# Interface edits in a nanobody designed against TsaE

The starting design is a 126-residue nanobody that sits against a partly hydrophobic, partly acidic face of the tRNA threonylcarbamoyladenosine biosynthesis protein TsaE. All structures and effects described here are predictions of a structural model, plausible but untested by experiment.

Target sequence: MTTPPLTFSLPDAAATETLGARLGSVLKPGDIVLLHGDLGMGKTTLARGMIAALCGVTDAPSPTYTLVQSYDTESGDWLLHADLYRIEDEGELEELGLDDAFDDAICLIEWPDRLGRYLPSRRLDLHLVQDGAQRIAQIHPVGDWGGRLANV

Starting design: QVQLVESGGGLVQAGGSLRLSCAASGNIPSLIVMGWYRQTPGSQRELVATIKAFRFGGAGNTNYVDSVKGRFTISGDNAKNTVYLQMSSLKPEDTAVYYCNLRYRRGKTGEYYNYWGQGTQVTVSS

Folding the sequences together gives this model.
Amino acid sequence: MTTPPLTFSLPDAAATETLGARLGSVLKPGDIVLLHGDLGMGKTTLARGMIAALCGVTDAPSPTYTLVQSYDTESGDWLLHADLYRIEDEGELEELGLDDAFDDAICLIEWPDRLGRYLPSRRLDLHLVQDGAQRIAQIHPVGDWGGRLANV
Amino acid sequence: QVQLVESGGGLVQAGGSLRLSCAASGNIPSLIVMGWYRQTPGSQRELVATIKAFRFGGAGNTNYVDSVKGRFTISGDNAKNTVYLQMSSLKPEDTAVYYCNLRYRRGKTGEYYNYWGQGTQVTVSS
Repeated sequence: MTTPPLTFSLPDAAATETLGARLGSVLKPGDIVLLHGDLGMGKTTLARGMIAALCGVTDAPSPTYTLVQSYDTESGDWLLHADLYRIEDEGELEELGLDDAFDDAICLIEWPDRLGRYLPSRRLDLHLVQDGAQRIAQIHPVGDWGGRLANV
Repeated sequence: QVQLVESGGGLVQAGGSLRLSCAASGNIPSLIVMGWYRQTPGSQRELVATIKAFRFGGAGNTNYVDSVKGRFTISGDNAKNTVYLQMSSLKPEDTAVYYCNLRYRRGKTGEYYNYWGQGTQVTVSS
């Protein structure tokens, strides 16, 4: 039995950050959120909302150049925010070692198509897409999520 | 299956500087906490500094004991699998054996791994 997709309207950046905070409140170590969408669709804004809710950090830097930023959650867990835009092949991804962290951290991954064969079998596929004059978030749970998304 | 080798200790005059290095080898996961501890004879091993890091990366969260804040800096070098302790404005009370520590936990299983080096002596004379 699979969890049905969720859809949210995002009229502005504040709505995007609010959705991020709501998602962040239900995430645990081992949860992987894949952020899909074209440049400028709000992937980083959504990630910052999750980071703020989990870690209390409101000015998180973009990981575009560093590839991975790590954070302490307020509960003492690991959070990783990764941007794979600059990864060109699976060898570079192997050297990064991000997959080693999948069972032990909350991972927020921008440009996840670069994961290739390292795509986790349990994940949230979050798509930020344009719907007329505003954006929407479509969240597709993959694998067992139980009822954990009910109050998002 | 992790080995830690410290280097860089020695004798230094008060006010001087030393840089300790800790080279890690073996099967090291991506999510680690590394640290420096120190011990004088007859005392418990005491925290000096920690860095919570993805793969020895330098942008991790750092923490310091109050007595060394502003004088010591912990950092990592992913290319060399090495963590450093840059010690400045050294005082005689910094004299101790300094130990490198590497630890990590598997979140799903709760398994905990904790490794120590053999230590390096730092002696600060007046």

Residues are numbered sequentially along each chain, not by an antibody scheme. The binder's Leu31 (CDR1) and Phe54 (CDR2) cover a hydrophobic patch that includes target Val68, Trp78, Leu80, Leu96, Leu98 and Ala101. Around it, binder Lys52 (CDR2) pairs with target Asp72, while Arg106 and Lys108 (CDR3) meet an acidic stretch formed by target Asp100, Asp103 and Asp104. Each candidate is made from, and compared with, the best design so far, called the parent.

(1) Val33→Pro/Lys108→Glu alters a CDR1 valine that grazes target Trp78 and the lysine that forms a salt bridge with target Asp103. The candidate ranks far worse, and the model cannot place it reliably. Glutamate probably repels the acidic stretch, and proline may distort the backbone, but the two effects cannot be separated.

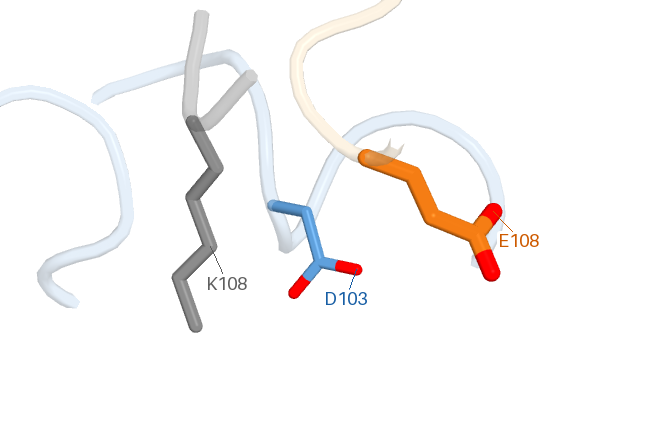
Lys108→Glu laid onto the parent's pose beside target Asp103, with the old side chain in gray, the new in orange and target residues in blue. Throughout, dashed lines are the polar contacts of just the one model drawn; the description keeps to bonds found in a majority of the models.

(2) In Ser30→Gly/Arg106→Met, the CDR1 serine being replaced hydrogen-bonds to the backbone of target Gly97 and, through its own backbone, to target Asp100. The arginine forms salt bridges with target Asp100 and Asp104. Predicted binding is much weaker, with no dependable pose. Methionine cannot pair with carboxylates, and glycine may loosen the loop; either could be responsible.

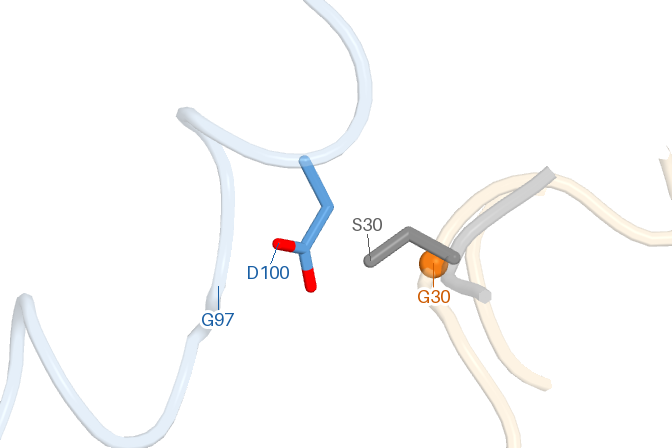
Ser30→Gly with target Gly97 and Asp100.

(3) Pro29→Gln/Arg55→Leu replaces a CDR1 proline lying at the edge of target Asp100 and a CDR2 arginine that hydrogen-bonds to the backbone of target Glu95 and Leu96. The pair is predicted to impair binding severely, and the placement becomes uncertain. Leucine's side chain cannot donate those hydrogen bonds, although the loss of proline's rigidity may also matter.

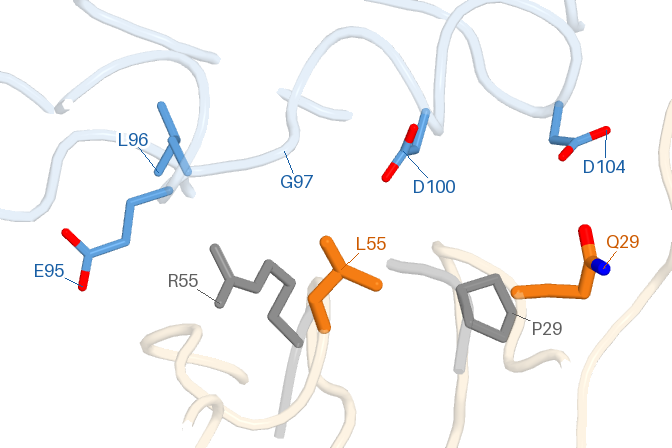
Pro29→Gln/Arg55→Leu with target Glu95, Leu96, Gly97, Asp100 and Asp104.

(4) Ala53→Thr/Gly57→Ser edits two CDR2 positions: the alanine just reaches target Trp78, and the glycine has no consistent partner. This candidate ranks better and becomes the parent. Thr53 lightly touches target Ser70 and Trp78, while Ser57 still makes no lasting contact. The contacts do not explain the gain, which may reflect a steadier loop.

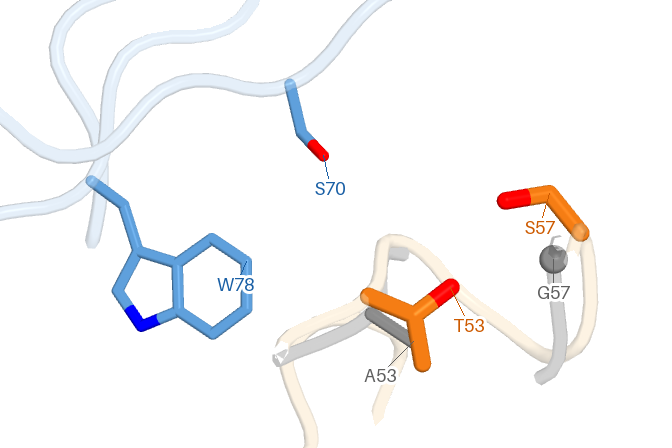
Ala53→Thr/Gly57→Ser with target Ser70 and Trp78.

(5) Thr53→Asn exchanges the new threonine, with its light contacts to target Ser70 and Trp78, for an amide. The ranking is essentially unchanged, and threonine stays. Asparagine rests more fully against both residues, but the pose shifts: binder Val33 and Phe56 gain packing, while Phe54 leaves target Val68, Leu80 and Gly97. Gains and losses plausibly cancel.

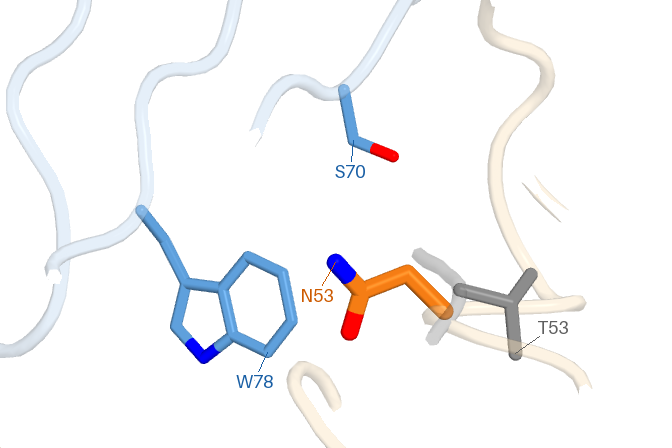
Thr53→Asn beside target Ser70 and Trp78.

(6) Ser30→Ala removes the hydroxyl that bonds to the backbone of target Gly97. Predicted binding is about the same, so the parent is retained. Alanine still lies against target Asp100 and keeps the backbone hydrogen bond to it, suggesting that the hydroxyl is dispensable.

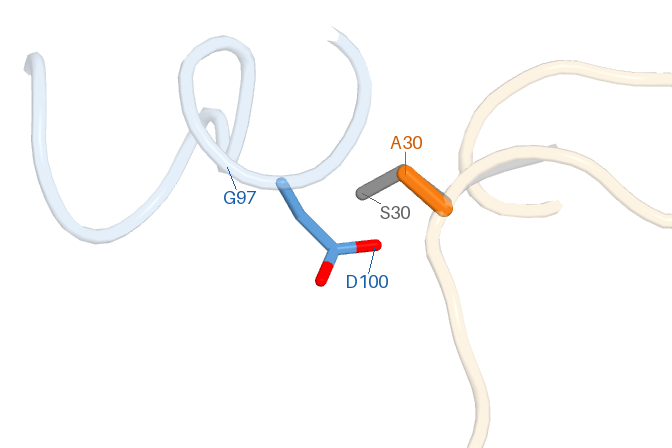
Ser30→Ala with target Gly97 and Asp100.

(7) Leu31→Ile/Ile32→Leu swaps neighbouring isomers in CDR1. Leu31 nestles among target Trp78, Leu80, Ala101 and Asp104, whereas Ile32 only brushes that tryptophan. The result ranks far worse and has no trustworthy pose. Branching close to the backbone may fit poorly at position 31, though the second edit could contribute.

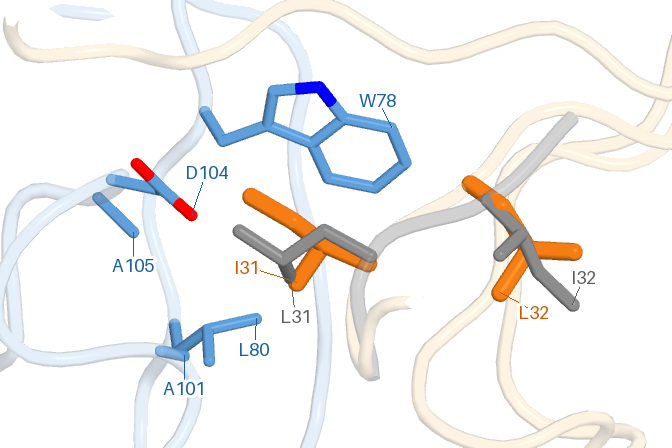
Leu31→Ile/Ile32→Leu with target Trp78, Leu80, Ala101, Asp104 and Ala105.

(8) Leu31→Tyr changes only the leucine held between target Trp78, Leu80, Ala101 and Asp104. The candidate is predicted to bind far more weakly, and no convincing complex emerges. This edit isolates position 31, where the site probably cannot accommodate a longer aromatic side chain with a polar tip.

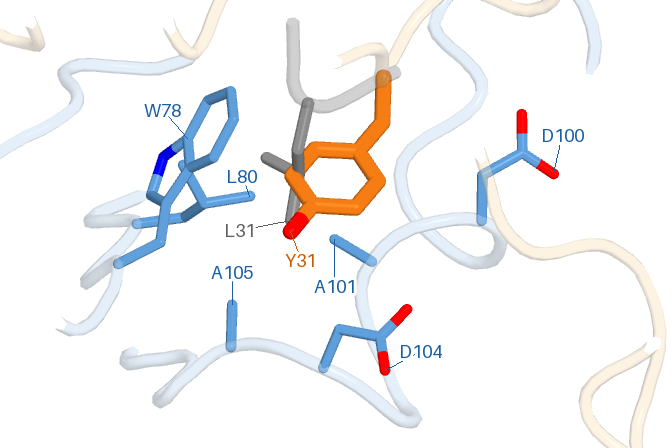
Leu31→Tyr among target Trp78, Leu80, Ala101 and Asp104.

(9) Ser30→Asp/Thr53→Asn replaces the serine beside target Gly97 and Asp100 together with the threonine near target Ser70 and Trp78. It ranks far worse, with no reliable placement. Because Asn53 alone is neutral, the aspartate is the likelier cause, presumably through repulsion from target Asp100.

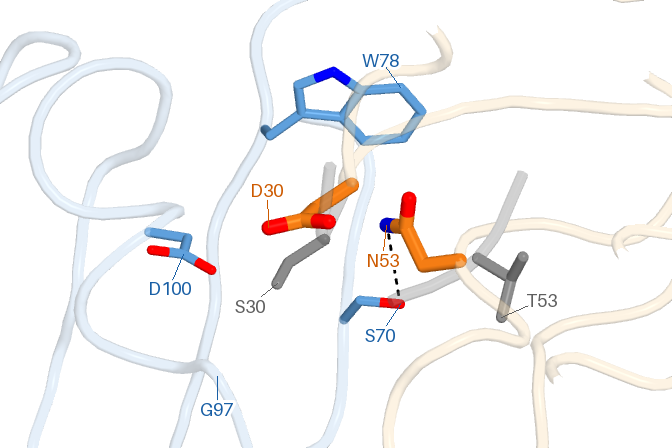
Ser30→Asp/Thr53→Asn with target Ser70, Trp78, Gly97 and Asp100.

(10) Arg106→Glu/Gly107→Ser reverses the charge that pairs with target Asp100 and Asp104, and adds a side chain to a CDR3 glycine whose backbone bonds to the latter. These edits are predicted to impair binding. Ser107 hydrogen-bonds to target Asp104, but Glu106 finds no stable partner, and binder Ser30 loses its hold on target Gly97 and Asp100. Repulsion probably pushes this side of the binder away, and new CDR2 hydrogen bonds to target Ser70 appear not to compensate.

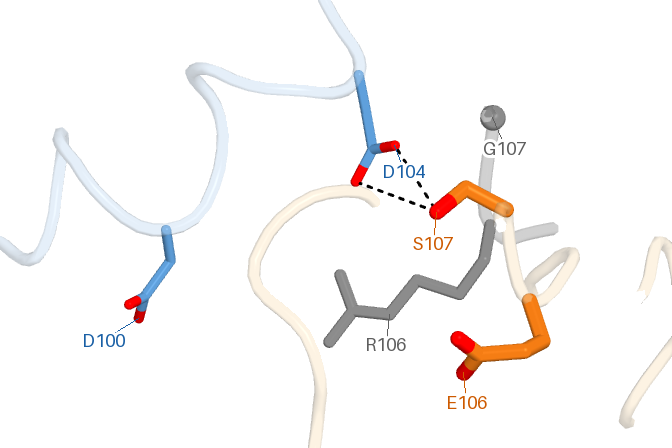
Arg106→Glu/Gly107→Ser with target Asp100 and Asp104.

(11) Ile32→Asn puts a polar residue in place of one that skims target Trp78. The candidate is predicted to bind more tightly and is carried forward. Asn32 itself remains peripheral, but binder Val33 now packs against target Trp78, the Thr53 backbone hydrogen-bonds to the same residue, and Ser30 gains a bond to target Asp100. The benefit seems indirect, arising from how the loops settle.

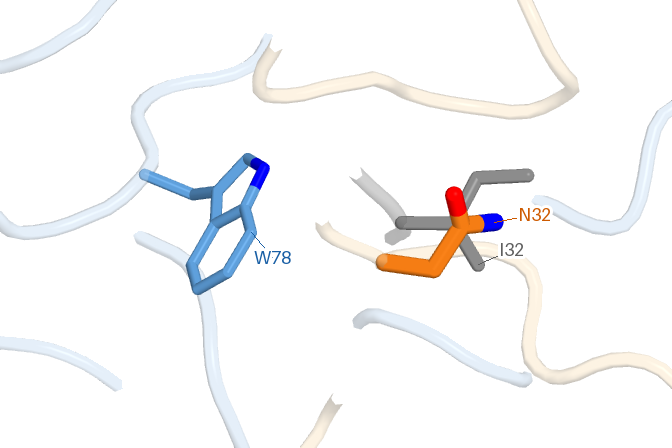
Ile32→Asn beside target Trp78.

(12) Phe54→Tyr/Lys108→Ile adds a hydroxyl to the ring that now contacts target Val68, Leu80, Gly97, Leu98 and Ala101, and removes a lysine that in this parent only grazes target Asp103 and Asp104. The ranking is far worse. Tyr54 hydrogen-bonds to the backbone of target Leu96 and Leu98 but retains packing only with Val68 and Leu80. Ile108 makes no steady contact, and binder Thr53 and Asn61 lose hydrogen bonds. The new polar bonds may not repay the lost packing, although removing a positive charge could also be costly.

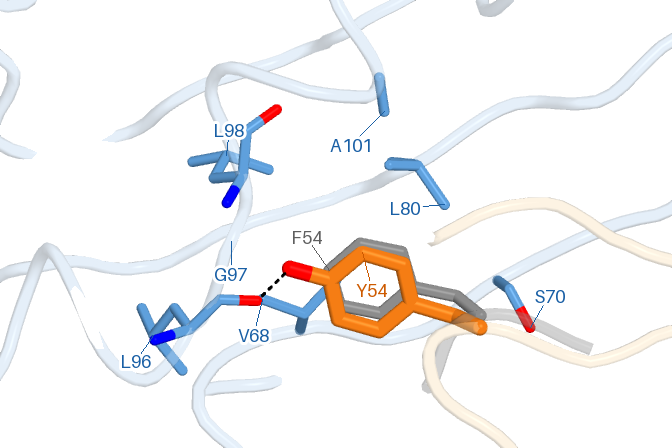
Phe54→Tyr with target Val68, Leu80, Leu96, Gly97, Leu98 and Ala101.

(13) Asn32→Phe/Gly107→Leu enlarges the residue at the margin of target Trp78 and the glycine whose backbone bonds to target Asp104. Together they are predicted to improve binding, giving a new parent. Leu107 keeps that bond and lies against target Pro29 and Asp104, and binder Arg106 regains its salt bridge to the latter. Phe32 hardly touches the tryptophan, and the contacts gained in candidate 11 disappear. The leucine's added packing is a plausible explanation, but neither edit is tested alone.

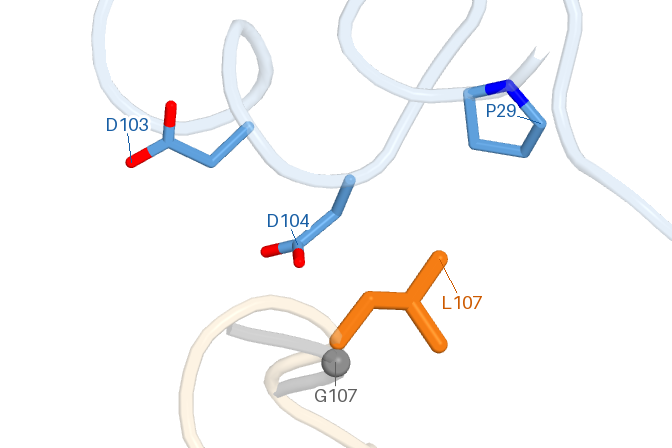
Gly107→Leu with target Pro29, Asp103 and Asp104.

(14) Leu31→Thr/Leu107→Val shortens two leucines, one seated among target Trp78, Leu80, Ala101 and Asp104, the other against target Pro29 and Asp104. Much weaker binding is predicted. Val107 preserves the contacts at its position, whereas Thr31 reaches only the tryptophan. This points to an underfilled site at position 31, without proving it.

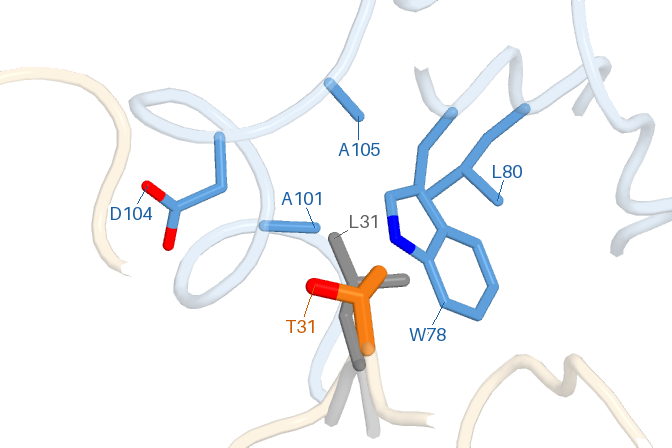
Leu31→Thr with target Trp78, Leu80, Ala101, Asp104 and Ala105.

(15) Ser30→Leu/Phe32→Val replaces the serine bonded to target Gly97 and Asp100 and the phenylalanine that brushes target Trp78. The candidate ranks far worse. Val32 stays marginal, and Leu30 touches the serine's partners without either hydrogen bond. Although CDR2 gains contacts, binder Arg106 loses its bonds to target Asp100, and Leu31 parts from target Asp104. Bulk at position 30 may wedge the binder away from the acidic stretch.

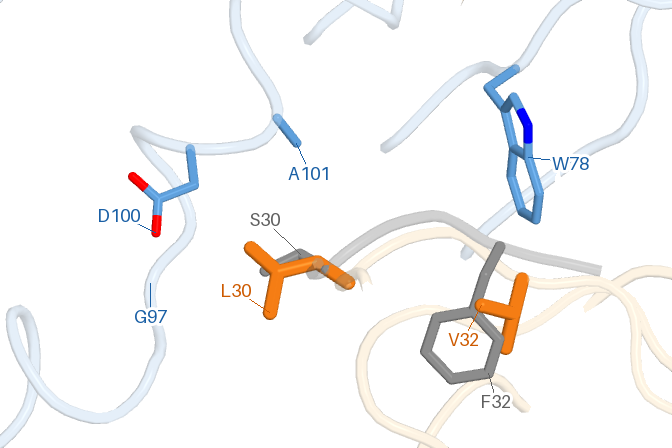
Ser30→Leu/Phe32→Val with target Trp78, Gly97, Asp100 and Ala101.

The best design is candidate 13, which carries Ile32→Phe/Ala53→Thr/Gly57→Ser/Gly107→Leu. It ranks far better than the starting design, and its interface is modelled with confidence.

Final design: QVQLVESGGGLVQAGGSLRLSCAASGNIPSLFVMGWYRQTPGSQRELVATIKTFRFSGAGNTNYVDSVKGRFTISGDNAKNTVYLQMSSLKPEDTAVYYCNLRYRRLKTGEYYNYWGQGTQVTVSS

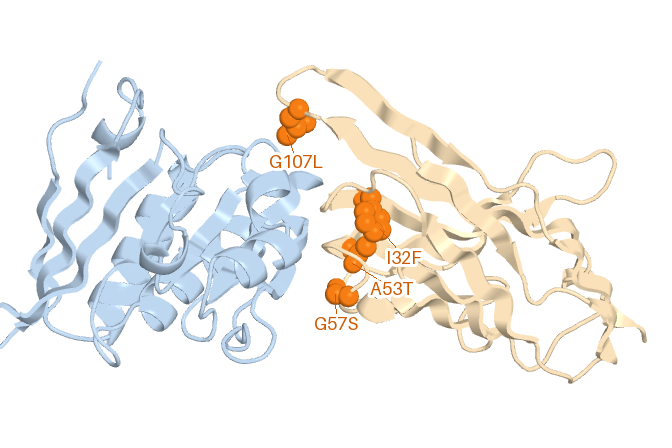
The final complex, with the target in pale blue, the binder in pale orange and side chains that differ from the start as orange spheres.

The predictions favor a binder whose Leu31 and Phe54 cover the target's hydrophobic patch, surrounded by basic side chains: Lys52 for target Asp72, Arg55 for the backbone of target Glu95 and Leu96, and Arg106 for target Asp100 and Asp104. Binder position 30 suits serine or alanine, and leucine at 107 extends the packing to target Pro29. Positions 32 and 53 are more permissive. The predictions argue against tyrosine at 31 and, on the less direct evidence of paired edits, against β-branched residues there, tyrosine at 54, bulk at 30, and acidic residues at 30, 106 or 108, where they would face the target's aspartates.